# Shaping a minibinder against lytic murein transglycosylase

The surface covered by the binder is a helical patch of lytic murein transglycosylase from Enterobacteriaceae, where an exposed tryptophan and other nonpolar side chains lie among charged ones. The 94-residue minibinder initially meets it with its second and third helices. Nothing here is measured: all structures and effects on binding are predictions.

Target sequence: MTGKSQPNACDKLFSVWRASGKQDPLAYLERIRLAMKAGNTGLVTVLAGQMPAEYQTIASAIITLANDPNNVLSFAWATGATDFTRQMAAVAFASVARQDAENARLMIPSLVQAQKLNEEQTQALRDIVAWRLMGNDVTRCAGEMAR

Starting binder: DDDEDDIEDLREEVRALLDQIIELLDALENDDDDDFDDDDFDDEFIDDARRRLRILSSLAASADSPDEFRELIRLLRRLLFIIRRFRKRRRRRR

Backbone model:
């Protein structure tokens, strides 16, 4: 937005969300999180790209994360530690753990530090890894007992 | 206690664990809590847990050695523990 040398971020934000039919910034951010959780990187790209200019640094980080969840530590250290960034990191972490549970486990200390996770949030990451490791063992056991 | 040699005792423990997990999953699926809008995650977890339980139940039907039953007991206890943690976390969010 132009005008008096700096655009009013609140006015621009209201315009974007009203034009899109969304009135609540938190609801808009939640839609991005759900799209990423569903693996819909095209929708993440569209939604993040439509954020106001003041948010385009975080929007770029979100798009990068959605396209490759292995960037979760880079994302976590490059962004501020807010409820939204913690939720986005958790979604990406779950994707990393599905692909390689041991790799995800090794990321936990750094992710906890970068996003200032509390005990409950940290245990949630451990539980994600435990679930994936348990699933791997069920598959292994099925393979070993097959005859 | 490492003196558990009776394969029928091991088989009975496997059956008991399967029954406990079935009952727990049925209870979780029938728990109608409208306070939070997080049913999508809960359904995915429950569906995945039932899939793992079906695999373990099938393996239990074909198992015929103490080592196989001991491995199944280990996995079923892990499954039961994780499901109980899920229930506890969901109840604390209320």

Each mutant is made from, and compared with, the best design so far, called the reference. Edits always refer to binder positions.

## The helical face

Q: What does I55D+R78K+R85K do to the starting design?

A: It is predicted to weaken binding greatly, so the edits are dropped. In helix 2, I55 rests against target V138, which aspartate hardly reaches. In helix 3, both lysines keep the arginines' salt bridges to target D137 and D127. Putting a charge in place of a nonpolar contact is a plausible cost, though the edits are not tested separately.

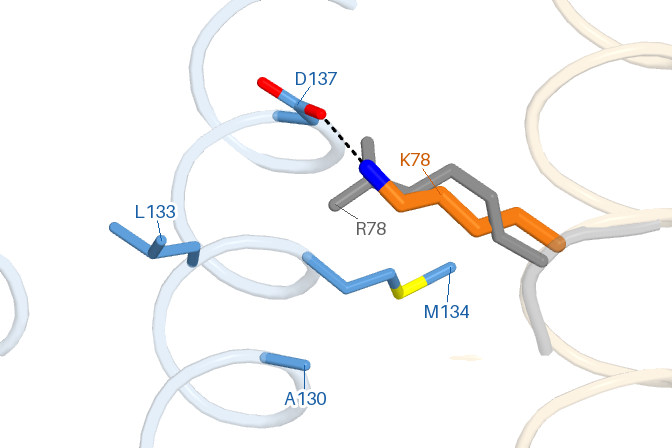
R78K near target M134 and D137, with the old side chain gray, the new one orange and target residues blue. The close-ups each come from a single predicted structure, whose polar contacts are dashed; some don't hold up in repeat predictions, and the text doesn't count them.

Q: How does E68K+L79F compare?

A: It ranks better and becomes the reference. Both helix 3 positions keep their partners: target M145 for 68, and target W131 and M134 for 79. An aromatic ring may fit between tryptophan and methionine more fully than leucine does. Binder E44 also gains a salt bridge to target R98, and binder F86 meets target D127.

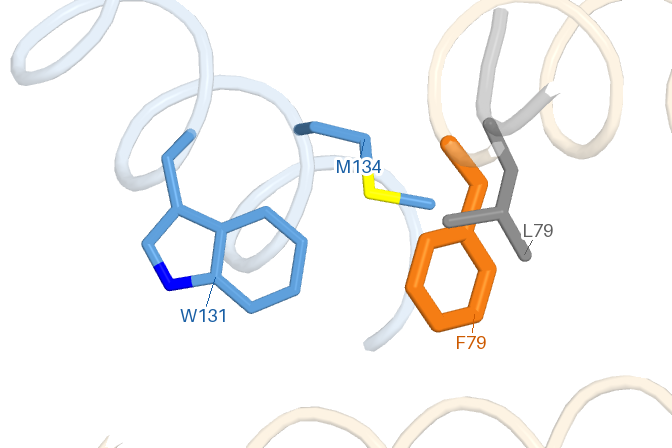
L79F beside target W131 and M134.

Q: What follows from L59W+R85Y?

A: The modelled interaction gets much weaker. L59, in helix 2, lies against target C141, A142 and M145; tryptophan loses A142, perhaps because it is too bulky to settle there. Y85 hydrogen-bonds to target D127, but gives up arginine's salt bridge and its contact with target Q123. Binder R92 also loses its pairing with target E120.

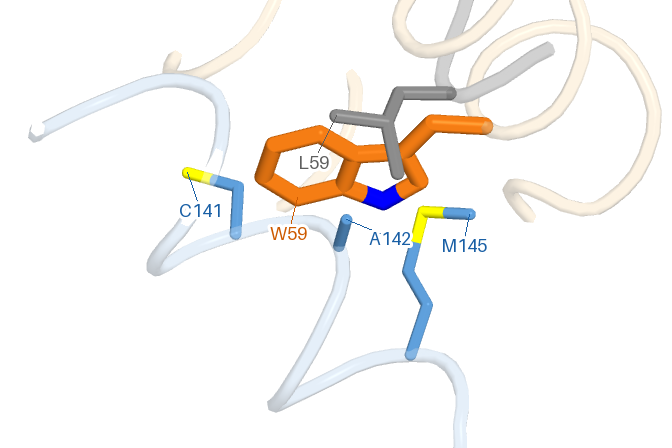
L59W with target C141, A142 and M145.

Q: How does A49Y+L75W+R85T fare?

A: It ranks far worse, and no reliable binding pose emerges. In the reference, A49 of helix 2 faces target W131, L75 of helix 3 touches target C141, and R85 pairs with target D127. Large rings may crowd the interface, while threonine cannot form a salt bridge, but without a pose these remain guesses.

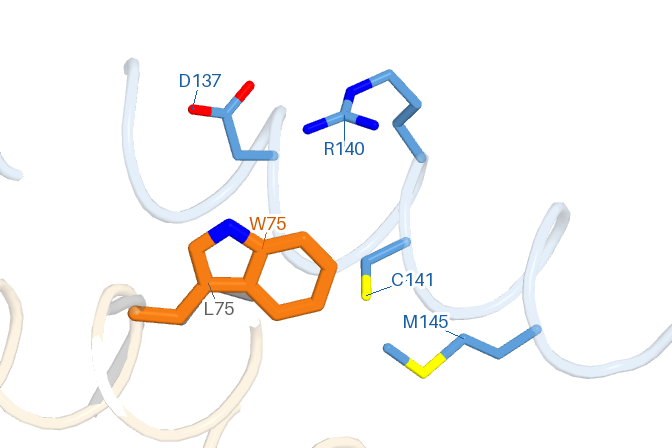
L75W laid onto the earlier design's pose, near target D137, R140, C141 and M145.

## The loop and the area around target W131

Q: What is the effect of D35I+E44K?

A: This pair of loop edits is predicted to be neutral and is not kept. Position 35 has no stable target contact either way. K44 loses glutamate's salt bridge to target R98, suggesting that this peripheral pairing is dispensable.

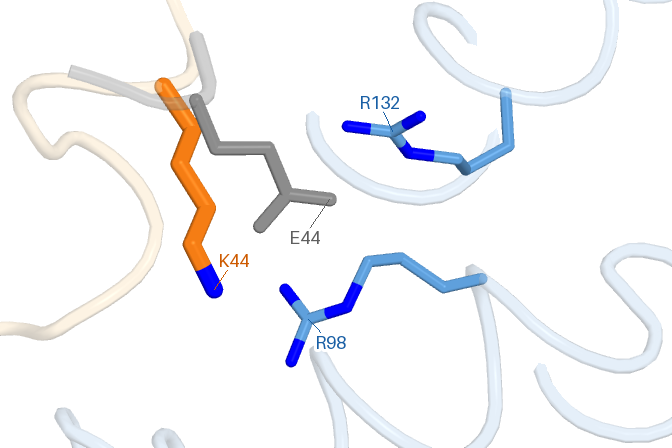
E44K near target R98 and R132.

Q: And F36I+D37N+F79L?

A: It ranks worse. Loop position 36 stays without a regular partner, and N37 loses aspartate's marginal contact with target L34. L79 still meets target W131 and M134, but the E44 and F86 contacts that arrived with F79 disappear. This fits a preference for phenylalanine without isolating it.

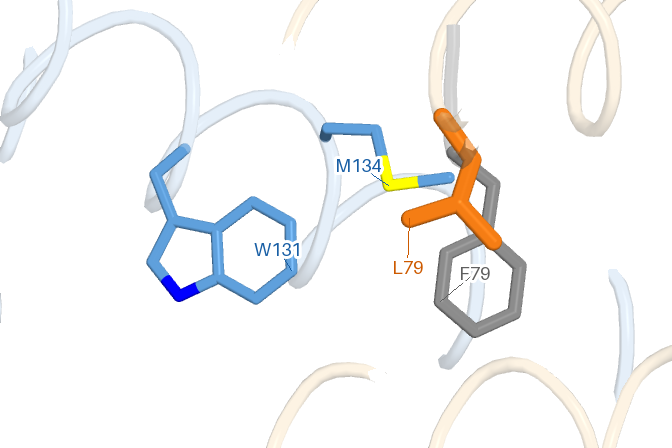
F79L beside target W131 and M134.

Q: Where does D39Y+F45M+A49L rank?

A: Far worse than the reference, and the pose shifts. Loop residue 39 trades a glancing contact with target K37 for packing against target A124. M45 and L49 in helix 2 still touch target W131, but binder F79 no longer does, and binder R74 approaches the similarly charged target R140. Reshaping the side chains around the tryptophan may displace the binder.

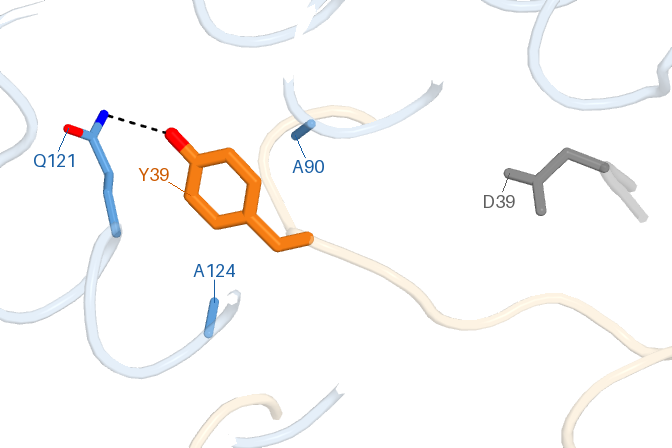
D39Y near target A90, Q121 and A124, with the old binder laid onto the new pose.

## Helix 3 and its neighbours

Q: What happens with F79L+R89Y+R92A?

A: It is predicted to weaken binding. L79 keeps the same partners with a smaller side chain. Y89 lies against target D127 without arginine's salt bridge or its contact with target A124, and A92 gives up the salt bridge to target E120. Removing both positive charges from this acidic edge may add to any cost at 79.

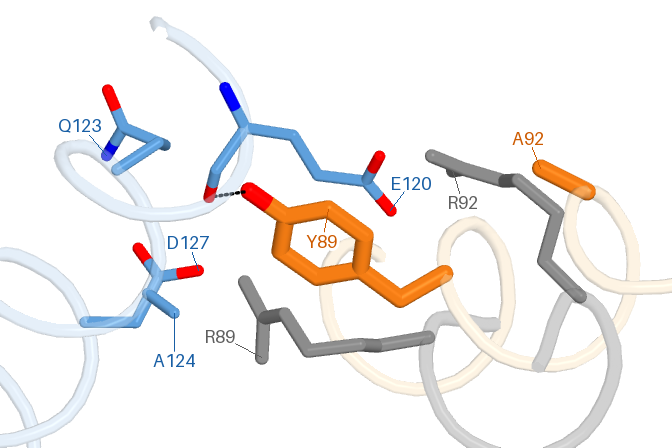
R89Y and R92A with target E120, Q123, A124 and D127.

Q: How does D39W+A49W+E71W+L72H compare?

A: It is predicted to be highly damaging, and the binder cannot be placed with confidence. In the reference, E71 pairs with target R140 and touches target C141 and M145, while L72 also rests on M145. The edits remove that charge pair, make 72 polar and add bulk at 39 and 49. Which matters most is unresolved.

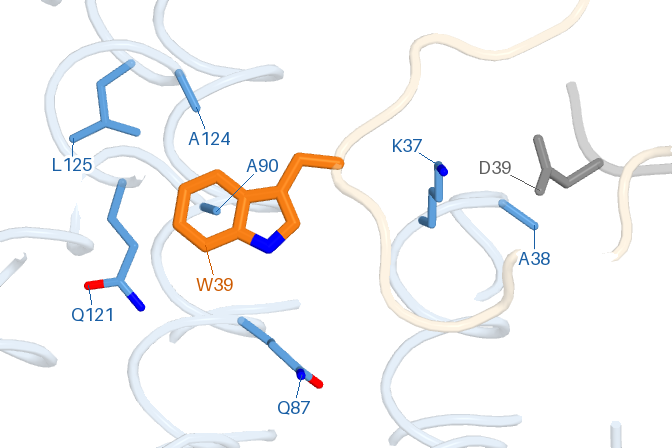
D39W laid onto the earlier design's pose, near target K37, A38 and A124.

Q: What does L75Y+R78K+R85Y+F86W do?

A: The modelled interaction gets far weaker. Y75 touches target D137 as well as C141, but K78 loses the salt bridge to D137. Y85 again replaces the salt bridge to target D127 with a hydrogen bond, and W86 loses phenylalanine's contacts with target D127 and W131. Larger rings seem a poor exchange for these charge pairs.

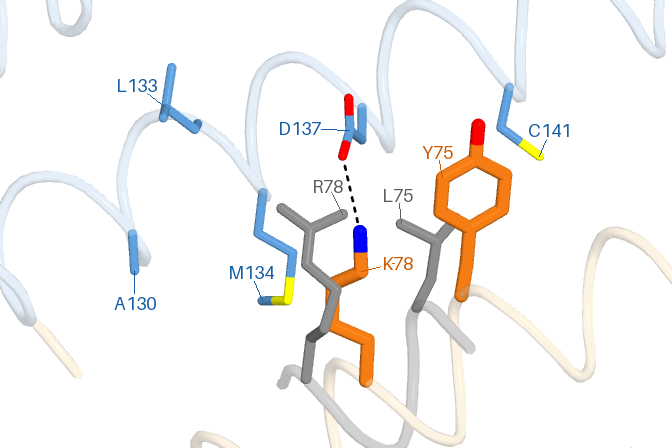
L75Y and R78K near target M134, D137 and C141.

Q: What about F36L+L72K+R85Q+R89T?

A: It ranks much worse. Position 36 still has no lasting contact, and K72 leaves target M145. Q85 and T89 only graze target D127, where both arginines form salt bridges in the reference. Binder K68, E71 and L75 also lose packing around target C141 and M145, suggesting that helix 3 loosens at both ends.

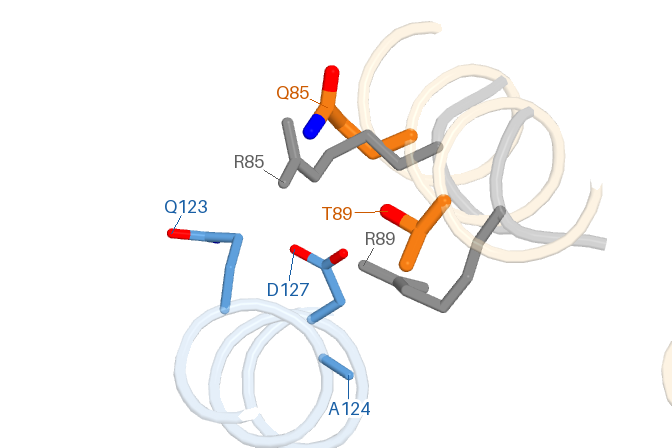
R89T and R85Q with target Q123, A124 and D127.

## The loop and the start of helix 2

Q: What comes of E12R+D42P+D43N?

A: It is predicted to be beneficial and becomes the reference. Position 12, in helix 1, stays off the interface. D42 only brushes target K37, whereas P42 packs against target W131. N43, unlike the aspartate, engages target K37 and hydrogen-bonds to its backbone. Binder D38 and F41 gain backbone hydrogen bonds to K37 too. Proline may steady the loop while offering the tryptophan a nonpolar ring.

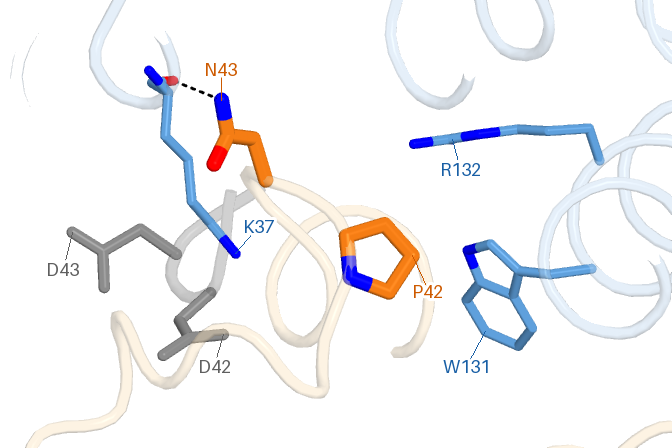
D43N and D42P near target K37, W131 and R132, with the old binder laid onto the new pose.

Q: How does D40P+D48E+R52H+R89Y fare?

A: It ranks better, and all its edits carry forward. P40 packs against target A124 and I128, where aspartate has no stable contact. The longer E48 keeps the salt bridge to target R132, loses the one to R98 and hydrogen-bonds to target W131. H52 stays against target W131 and G135; it gives up arginine's backbone hydrogen bond and M134 contact, but probably relieves repulsion from R132.

Y89 keeps target A124 and swaps the salt bridge to target D127 for a hydrogen bond. R89Y also appears in an earlier, lower-ranked mutant, so its own contribution is unclear. The loop rearranges too: binder D37 engages target R33 and K37, while some neighbouring contacts lapse.

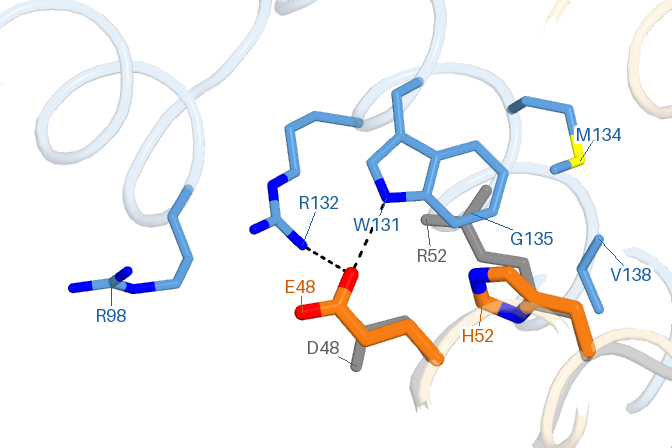
R52H and D48E near target R98, W131, R132 and G135.

## The surface from target W131 to C141

Q: What is the result of E48D+E71F+R78M+F79Y?

A: It is predicted to be strongly deleterious. D48 keeps target R132 but loses the hydrogen bond to target W131. F71 and M78 retain some packing yet forfeit salt bridges to target R140 and D137, respectively. Y79 additionally reaches target V138, which apparently cannot offset the lost polar contacts.

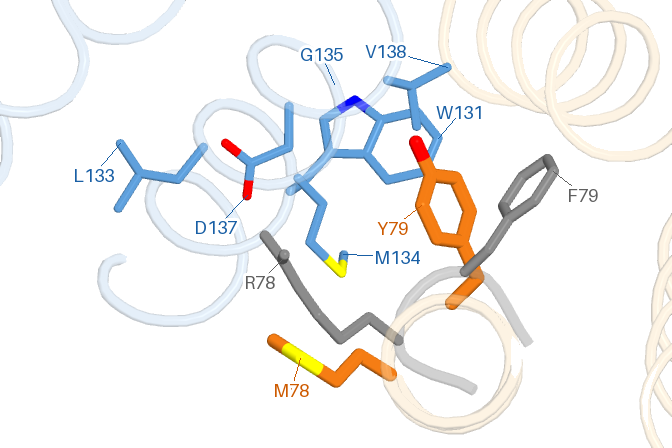
F79Y and R78M near target W131, M134, D137 and V138.

Q: How does A49F+I82T compare?

A: It ranks far worse. F49 still touches target W131, but binder F41 loses its contact there, and binder E48 its hydrogen bond. In helix 3, I82 spans target A130, W131 and M134, whereas the smaller, polar threonine keeps only W131. Crowding on one side of the tryptophan and a gap on the other could both contribute.

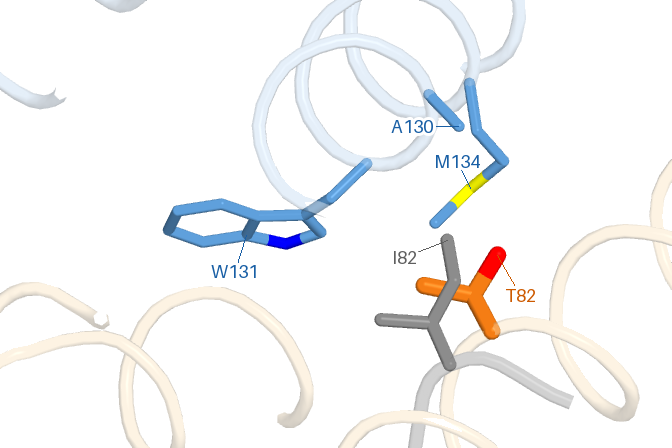
I82T with target A130, W131 and M134.

Q: What does D39K+R78G do?

A: It is predicted to weaken binding sharply. K39 keeps a backbone hydrogen bond to target K37 but loses aspartate's salt bridge, and binder D37 loses its own. G78 has no side chain to pair with target D137 and scarcely meets target M134. Glycine may also destabilize helix 3.

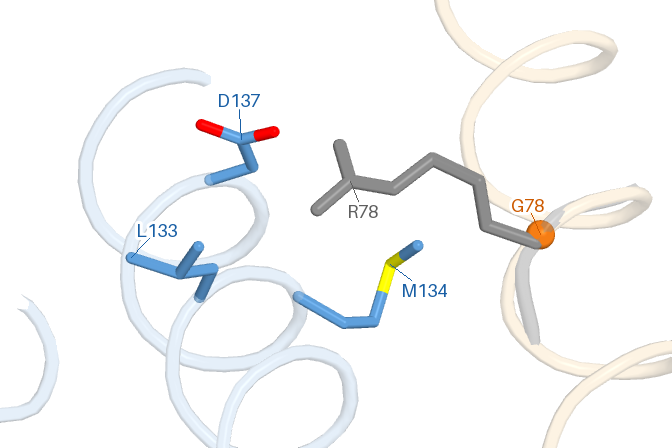
R78G near target L133, M134 and D137.

Q: And F45E+A49W?

A: The modelled interaction gets much weaker. E45 gains salt bridges to target R98 and R132 but abandons phenylalanine's packing against target W131. W49 touches that tryptophan, yet binder E48 loses its hydrogen bond to it. Every mutant enlarging A49 ranks far worse, which suggests limited room, although each carries other edits.

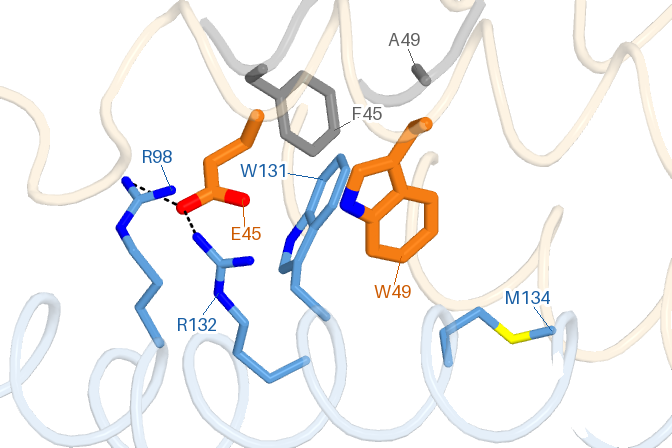
F45E and A49W near target R98, W131, R132 and M134.

Q: Where does I55V+L75V+F79W rank?

A: Far worse, so the reference stays. V55 still meets target V138, while V75 keeps target C141 but loses D137. W79 touches target M134 and V138 and, unlike phenylalanine, misses W131, as binder F41 now does too. The larger ring seems to sit differently, and the shorter valines may leave gaps.

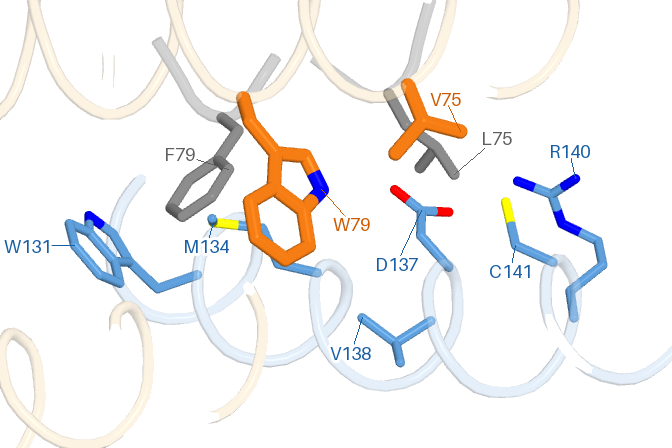
L75V and F79W near target W131, M134, D137, V138 and C141.

## The whole interface

The best design carries E12R+D40P+D42P+D43N+D48E+R52H+E68K+L79F+R89Y. It ranks far better than the start, and its interface is predicted with confidence.

Final binder: DDDEDDIEDLRREVRALLDQIIELLDALENDDDDDFDDDPFPNEFIDEARRHLRILSSLAASADSPDKFRELIRLLRRFLFIIRRFRKYRRRRR

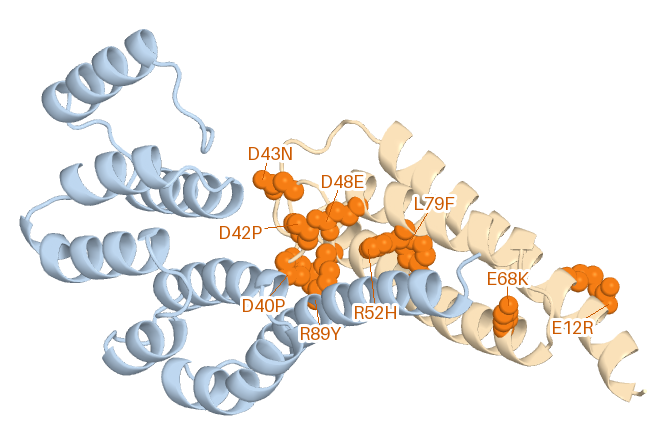
The final complex, with the target pale blue, the binder pale orange and side chains that differ from the start as orange spheres.

Because the edits come in groups, preferences at single positions are inferences. The predictions favor surrounding target W131 with closely fitting binder side chains: P42, F45, a small A49, H52, F79 and I82, with E48 supplying a hydrogen bond and pairing with target R132. Along target V138, C141 and M145, they favor medium-sized aliphatic residues: binder I55, L56, L59, L72 and L75.

Around this nonpolar strip, they favor complementary charges: binder R78 for target D137, R85 for D127, R92 for E120, and E71 for R140. Tyrosine is accommodated at binder 89. In the loop, binder P40 covers target A124 and I128, while binder D37 and D39 pair with target K37.

The predictions argue against enlarging binder A49, replacing R78 or R85, putting charged or polar residues at 45, 55, 72 or 82, and treating a bigger ring as an automatic improvement at 59, 75 or 79.